Researcher: The target is a HEAT repeat domain-containing protein from Pectobacterium: MKNNKEIMEKFDSLCYDEKIEFLADFQENLDLDIANFLMEVSLNRRNDDELRIEAIKVIGLYKGQYDDREIKGKLFSIVFSEDEDDEVKVYVLNTLSFLDLDGKDIELAKKIINSNEYILVREAAFSLVSNNKNIPEARDVLFSLKDDEVFGKSAQRELN

The starting nanobody, numbered sequentially along its chain, is: QVQLVESGGGSVQAGGSLRLSCAASGSLAFVNAMGWFRQAPGKEREGVAALRLSDGDTYYANSVKGRFTVSLDNAKNTVYLQMNSLKPEDTALYYCAAGPGFLAFELNSRFRMYWGQGTQVTVSA

Predicted structure:
């Protein structure tokens, strides 16, 4: 297996299209060092959103191979940024839905569902909640939405 | 890493029916909705029908409501589009799509999705 330094140095040497392809076909082990490296790619606003999204996806696809506690916080910070692109926020929320969530994370998703965010961002937060019904707080959020104009029909279906 | 393969297109007379299939392979990790877009010659691609994977809720464009039905076979990871009472204006290249959000189909969102190669549907008068 390549060591982490070799992986990071290879990535940094690639041109833009090669970076996208490397992440889309990512085949390395993803420990916390590599996860933090990809998190920095995602946080760097100088990177185009396509590259940031591909890094965010890898973080989600390799769940369970690293301790995600701090990474969850950084991912949520992207969603709560006022100047972040809506498509980036959606993929961040989809990635978060795979991580090891707790009730505090669900409460943050509830805040997004009930916010003034773009409707596709709010839908992604709803999907995060719906995909994590094993968490008691997630079922409580769905129950609270059963009469919601936008999400009520879907919340009722998820509760059945 | 998602691959979508459409089948079932073809030619039919107006009033006829066709059933499109879209088999998904690979990881559906970032796929929360699957469905269909179409693009007629000289027109923009438009969302036709979609299904939310978590609860089975559906969207239909007004032009196809009551005539088209989208459905999912979870065991096969295959989405179907049953197209009945076909009209010449349904002639288009039909694309299967899979994406991060259900409402992207209704809004014709520019968000990234996975796309099939498309299957031609031709409805003659």

Modeller: Every structure and effect on binding here is a computational prediction, with nothing measured.

Researcher: Before I put A29V+F30V+F102Y+F111L on the order sheet, does it hurt binding?

Modeller: Yes, predicted binding suffers badly. Originally, Ala29 and Phe30 in CDR1 share the target's Phe98, the backbone of CDR3's Phe102 hydrogen-bonds to target Glu123, and Phe111 lies across target Asp86, Glu87, Val90, Tyr118 and Leu120. The mutant has no reliable pose. Shrinking two aromatic rings may cost packing, but no edit is isolated.

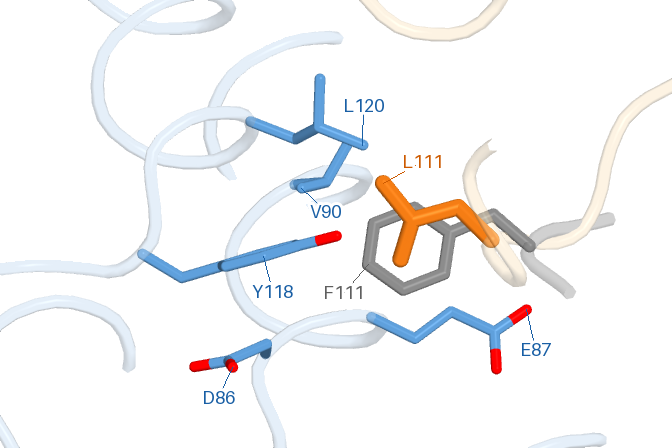
F111L beside target Val90, Tyr118 and Leu120, with the old side chain gray, the new one orange and target residues blue. The close-ups each come from a single predicted structure, whose polar contacts are dashed; some don't hold up in repeat predictions, and the text doesn't count them.

Researcher: Is the binder improved by P100D?

Modeller: It appears not; modelled binding worsens greatly. Pro100 in CDR3 rests against the target's Val90 and Tyr91, whereas the mutant finds no convincing placement. Aspartate probably puts a charge on a hydrophobic surface while loosening the loop.

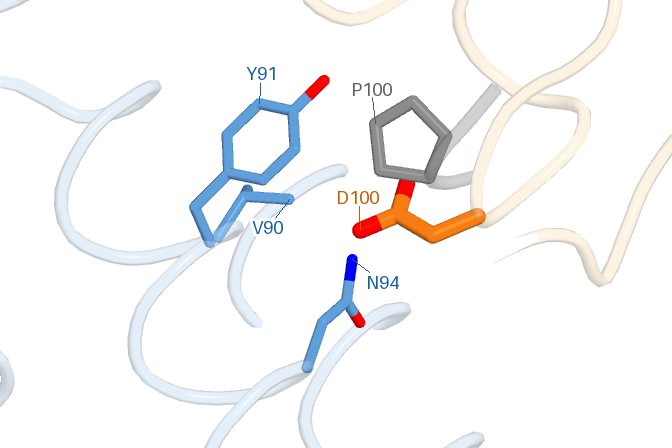
P100D laid onto the earlier pose, near target Val90, Tyr91 and Asn94.

Researcher: Does N32G+D55M+F111Y+M113K show enhanced affinity over the running best?

Modeller: No, predicted affinity is sharply diminished. Asn32 normally hydrogen-bonds to target Asn94, Asp55 in CDR2 leans on target Arg157, and Met113 grazes target Tyr91. Glycine cannot make that side-chain bond, and tyrosine adds a hydroxyl to Phe111's snug site. Either could matter, but the pose is too uncertain to say.

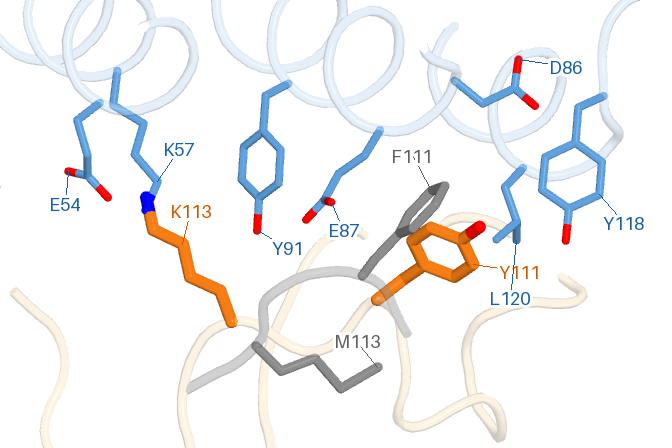
F111Y+M113K laid onto the earlier pose, near target Glu87, Tyr91 and Tyr118.

Researcher: Would D57I+R112L hurt binding?

Modeller: Yes, severely in the prediction. The binder's Asp57 forms a salt bridge with target Lys153, while CDR3's Arg112 lies against target Glu50 and bonds through its backbone to Glu87 and Tyr91. The mutant cannot be placed confidently. Both edits remove a charge facing an opposite one, which may explain it.

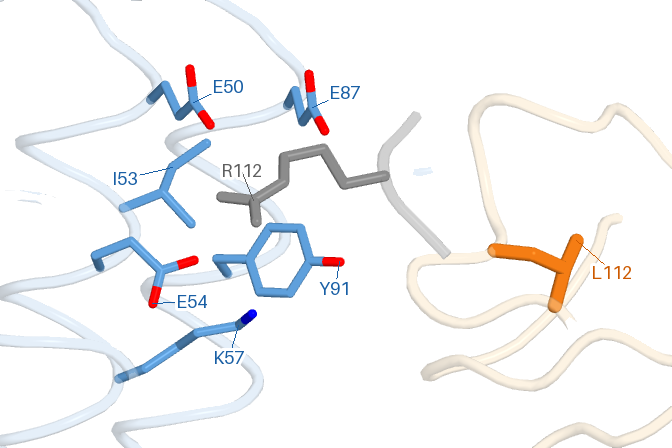
R112L laid onto the earlier pose, near target Glu50, Glu87 and Tyr91.

Researcher: Is the binder improved by L103F+S109T?

Modeller: It appears so in the model, making this the running best. In CDR3, Phe103 keeps leucine's contacts with target Ile119 and Glu123 and adds Leu120 and Val150. Thr109 settles against Leu120, which serine only brushed. Extra hydrophobic contact from the pair plausibly outweighs the packing lost between Leu107 and target Leu120, and between Asp57 and target Lys153.

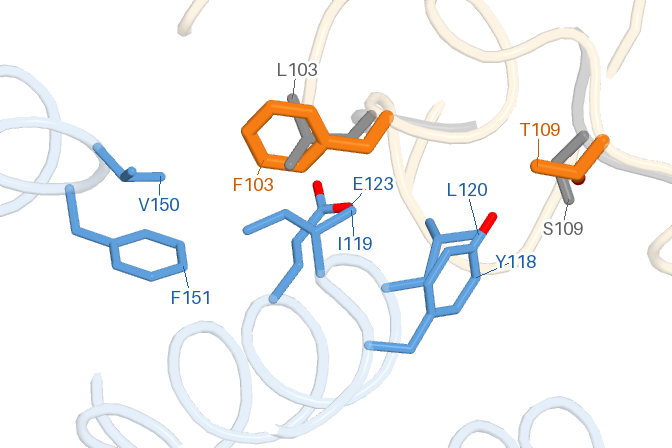
L103F+S109T with target Ile119, Leu120, Glu123 and Val150.

Researcher: Does F102P enhance affinity over that running best?

Modeller: No, computed affinity is greatly diminished. Phe102's backbone hydrogen bond to target Glu123 gives way to a glancing contact, and Asp57 loses its salt bridge to target Lys153. Proline has no backbone NH to donate and restricts the loop's shape, either of which could be responsible.

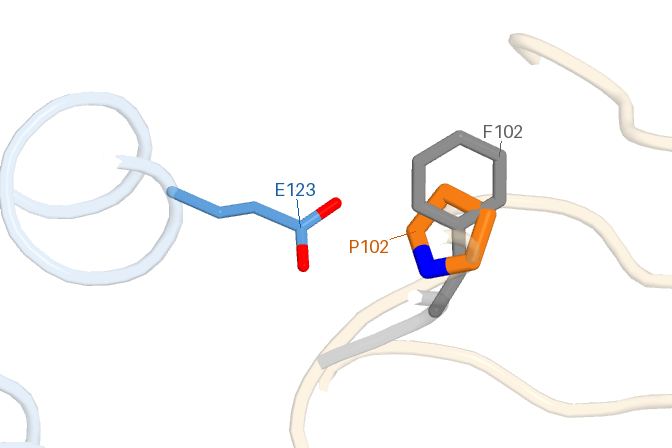
F102P beside target Glu123.

Researcher: Before I order G101V, does it hurt binding?

Modeller: No, it is predicted to help, and joins the running best. Gly101 in CDR3 hardly reaches the target's Leu120 and Glu123, while valine packs against both, apparently filling spare room. Neighbours adjust too: Leu107 regains Leu120 as Phe103 and Ala104 leave it, and CDR2 trades a hydrogen bond to target Ser154 for one to Glu158.

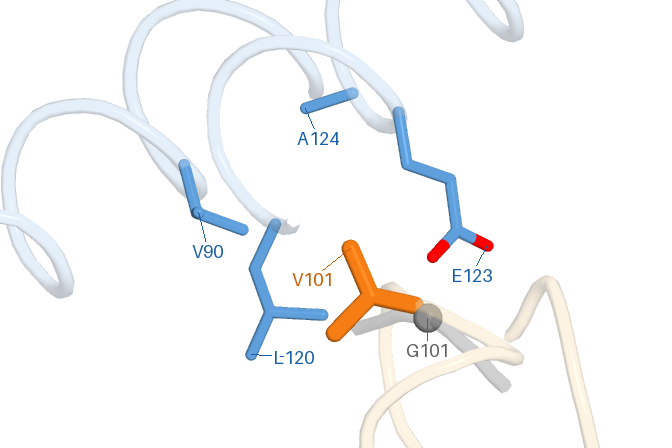
G101V with target Val90, Leu120, Glu123 and Ala124.

Researcher: Is the binder improved by R52N+G56T+F103T+F111R?

Modeller: It appears not; predicted binding is far worse. CDR2's Arg52 had a salt bridge to target Glu123, Gly56 had no steady partner, and Phe103 and Phe111 covered largely hydrophobic patches. No dependable pose remains. Removing the charge pair or making those rings polar could each contribute.

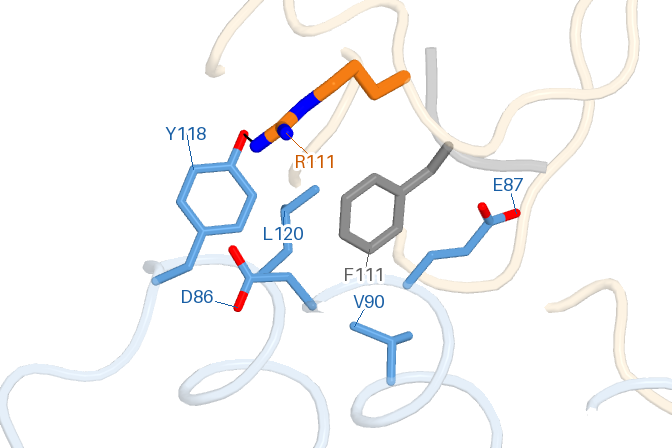
F111R with target Asp86, Glu87, Val90, Tyr118 and Leu120.

Researcher: Does S54K+V101L show enhanced affinity?

Modeller: No, modelled affinity is diminished. In CDR2, Lys54 replaces serine's hydrogen bond to target Glu158 with a salt bridge, but approaches the target's positive Lys133. Leu101 keeps valine's contacts and adds target Val90. Repulsion or crowding is possible, though these contacts don't clearly explain the decline.

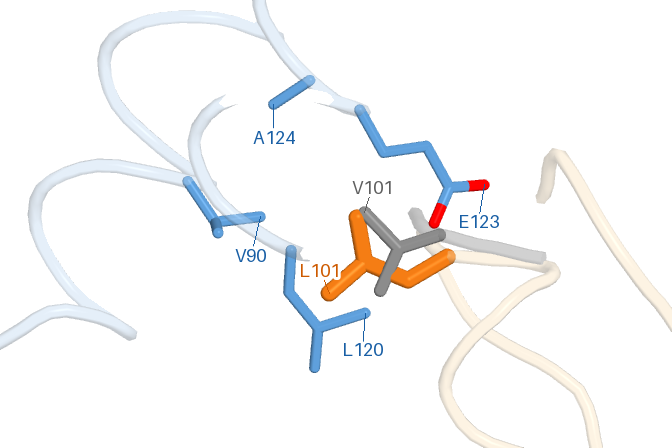
V101L with target Val90, Leu120, Glu123 and Ala124.

Researcher: Before R52K+F103V goes on the order sheet, does it hurt binding?

Modeller: Yes, binding is expected to suffer heavily. Arg52's bridge to target Glu123 and Phe103's contacts with target Ile119, Val150 and Phe151 give way to an unresolved pose. Lysine keeps the charge without arginine's hydrogen-bonding geometry, and valine may be too short; their effects can't be separated.

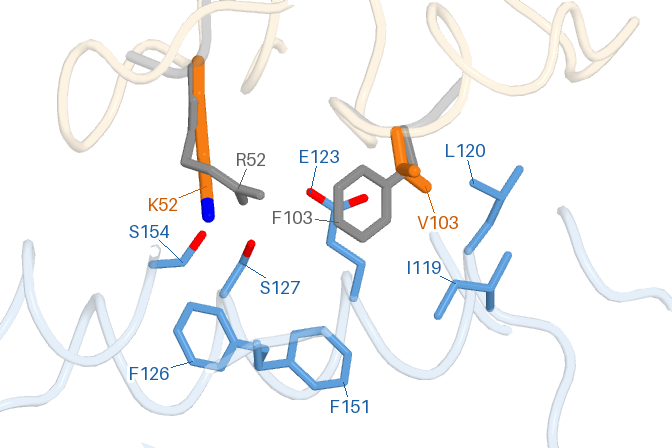
R52K+F103V with target Ile119, Glu123 and Phe151.

Researcher: Is the binder improved by P100S+F102K?

Modeller: It appears not; computed binding drops steeply. Pro100 sat on target Val90 and Tyr91, and Phe102's backbone held target Glu123, but the mutant has no trustworthy placement. Lysine could still make that backbone bond, so losing proline's packing and stiffness is one suspect, as with P100D.

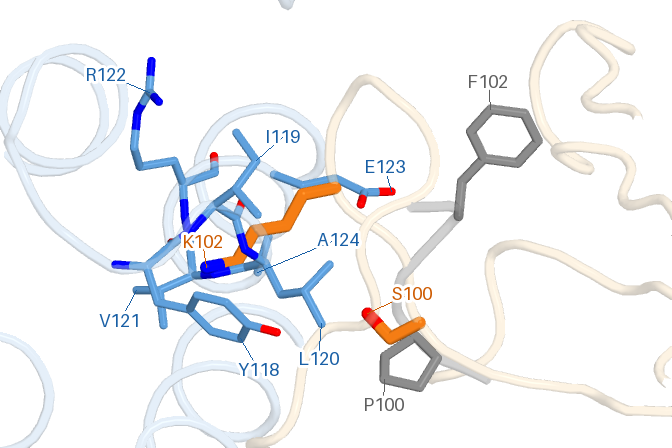
P100S+F102K laid onto the earlier pose, near target Leu120 and Glu123.

Researcher: Does F30I+S54R enhance affinity over the running best?

Modeller: Yes, predicted affinity is enhanced, and both edits carry forward. Ile30 covers less than phenylalanine but keeps target Leu61 and Phe98, adding a backbone hydrogen bond to Asn94. Where serine bonded to target Glu158, Arg54 forms a salt bridge and also hydrogen-bonds to target Asn131 and Ser130's backbone. Those extra bonds, which lysine lacked, may offset nearby Lys133, although neither edit is tested alone.

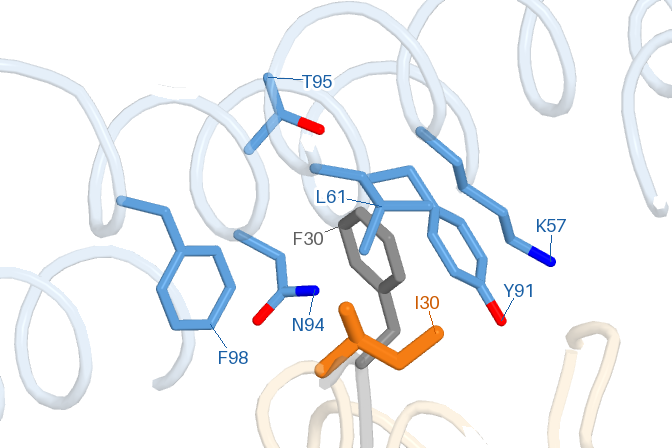
F30I with target Leu61, Asn94 and Phe98.

Researcher: Would ordering N32Q+R112K cost me binding?

Modeller: Yes, modelled binding suffers. Gln32 keeps the hydrogen bond to target Asn94 and adds Ser127. Lys112 retains the backbone bonds but moves its salt bridge from target Glu87 to Glu50. Meanwhile, Arg52 loses target Phe126 and Glu158, and Arg54 stops packing against target Asn131, so the cost may lie in a disturbed CDR2.

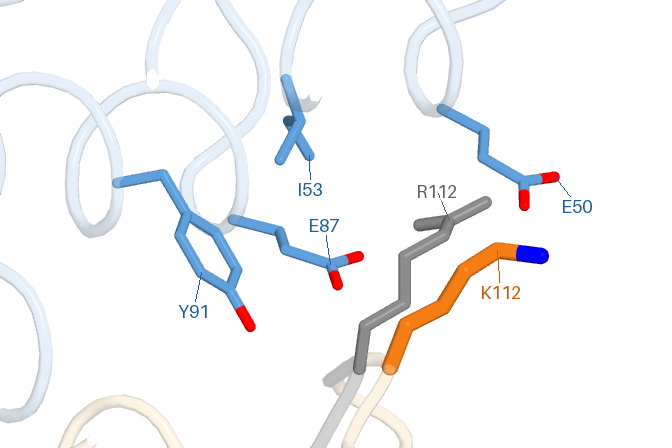
R112K with target Glu50, Glu87 and Tyr91.

Researcher: Is the binder improved by F102S+F103Y?

Modeller: It appears not; predicted binding is much weaker. Both phenylalanines held target Glu123 through their backbones, and Phe103 also touched target Ile119 and Val150. With no credible mutant pose, I can only suggest that serine supports the loop poorly or that tyrosine's hydroxyl is unwelcome.

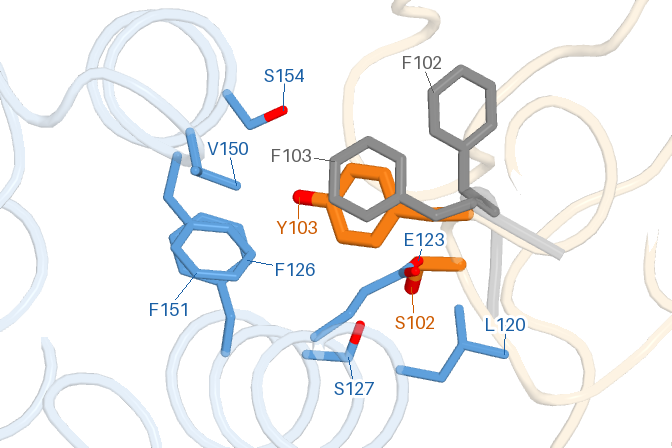
F102S+F103Y laid onto the earlier pose, near target Glu123, Val150 and Phe151.

Researcher: Does F103N alone show enhanced affinity?

Modeller: No, computed affinity is greatly diminished. Phe103 lay against the target's Ile119, Glu123 and Val150, and with asparagine the placement becomes unreliable. A small polar amide probably suits this greasy spot poorly, even though its backbone could bond as before.

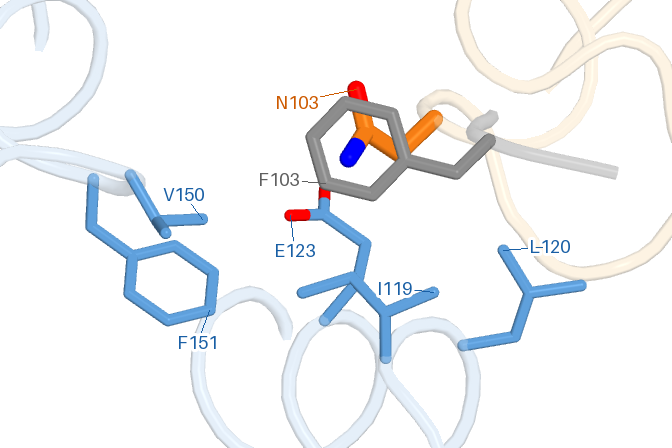
F103N with target Ile119, Glu123 and Val150.

Researcher: Before I order I30L+G56W+V101N+F103L, does it hurt binding?

Modeller: No, it is predicted to help, and becomes the running best. Leu30 keeps isoleucine's contacts and adds packing on target Lys57 and Asn94. Asn101 gives up valine's contacts with target Val90 and Ala124 but hydrogen-bonds to Glu123 and Leu120's backbone. Leu103 keeps Glu123 while losing target Ile119 and Val150, and Trp56, like glycine, has no lasting contact. The new bonds and packing may drive the gain, but the credit can't be divided.

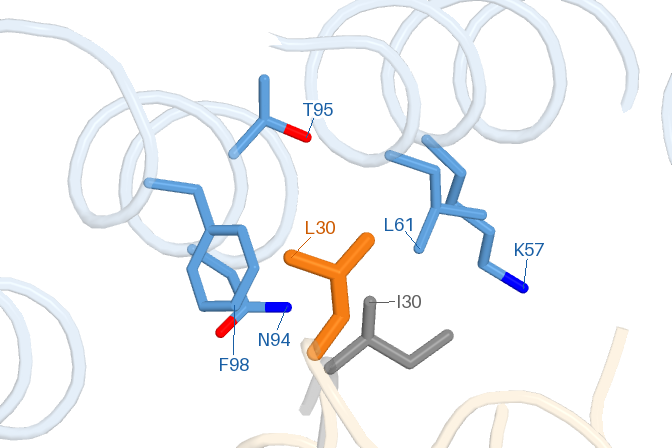
I30L with target Lys57, Leu61, Asn94 and Phe98.

Researcher: Which design is best overall?

Modeller: That one, predicted to bind far better than the start, with a confidently modelled interface. It carries F30L+S54R+G56W+G101N+S109T, with position 103 back to leucine: QVQLVESGGGSVQAGGSLRLSCAASGSLALVNAMGWFRQAPGKEREGVAALRLRDWDTYYANSVKGRFTVSLDNAKNTVYLQMNSLKPEDTALYYCAAGPNFLAFELNTRFRMYWGQGTQVTVSA

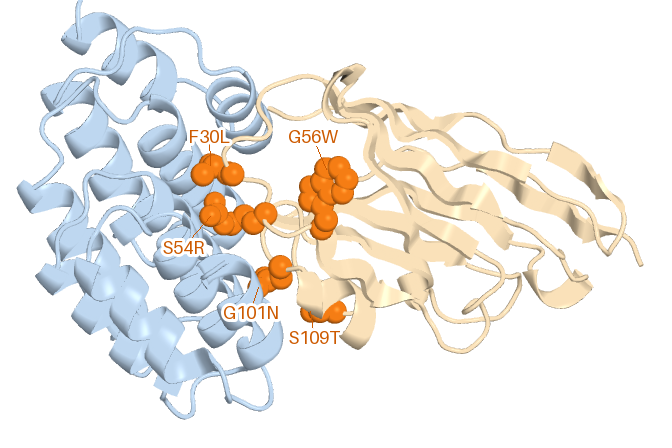
The final complex, target pale blue and binder pale orange, with side chains that differ from the start as orange spheres.

Researcher: What does this target want from a binder?

Modeller: The predictions favor a CDR3 with Pro100 on the target's Val90 and Tyr91, valine or hydrogen-bonding asparagine at 101, and backbone bonds from 102 and 103 to target Glu123. Position 103 suits leucine or phenylalanine, while Leu107, Thr109 and Phe111 surround target Leu120. In CDR1, they favor a sizeable hydrophobic residue at 30 against target Leu61 and Phe98, with Asn32 bonding to Asn94. Charges are best paired: Arg52 and Arg54 with target Glu158, Asp57 with Lys153 and Arg157, and Arg112 with Glu87.

The clearest things to avoid are aspartate at 100, proline at 102 and asparagine at 103. Replacing Arg52, Phe111 or Arg112 also looks risky, though those changes only ever came with other edits.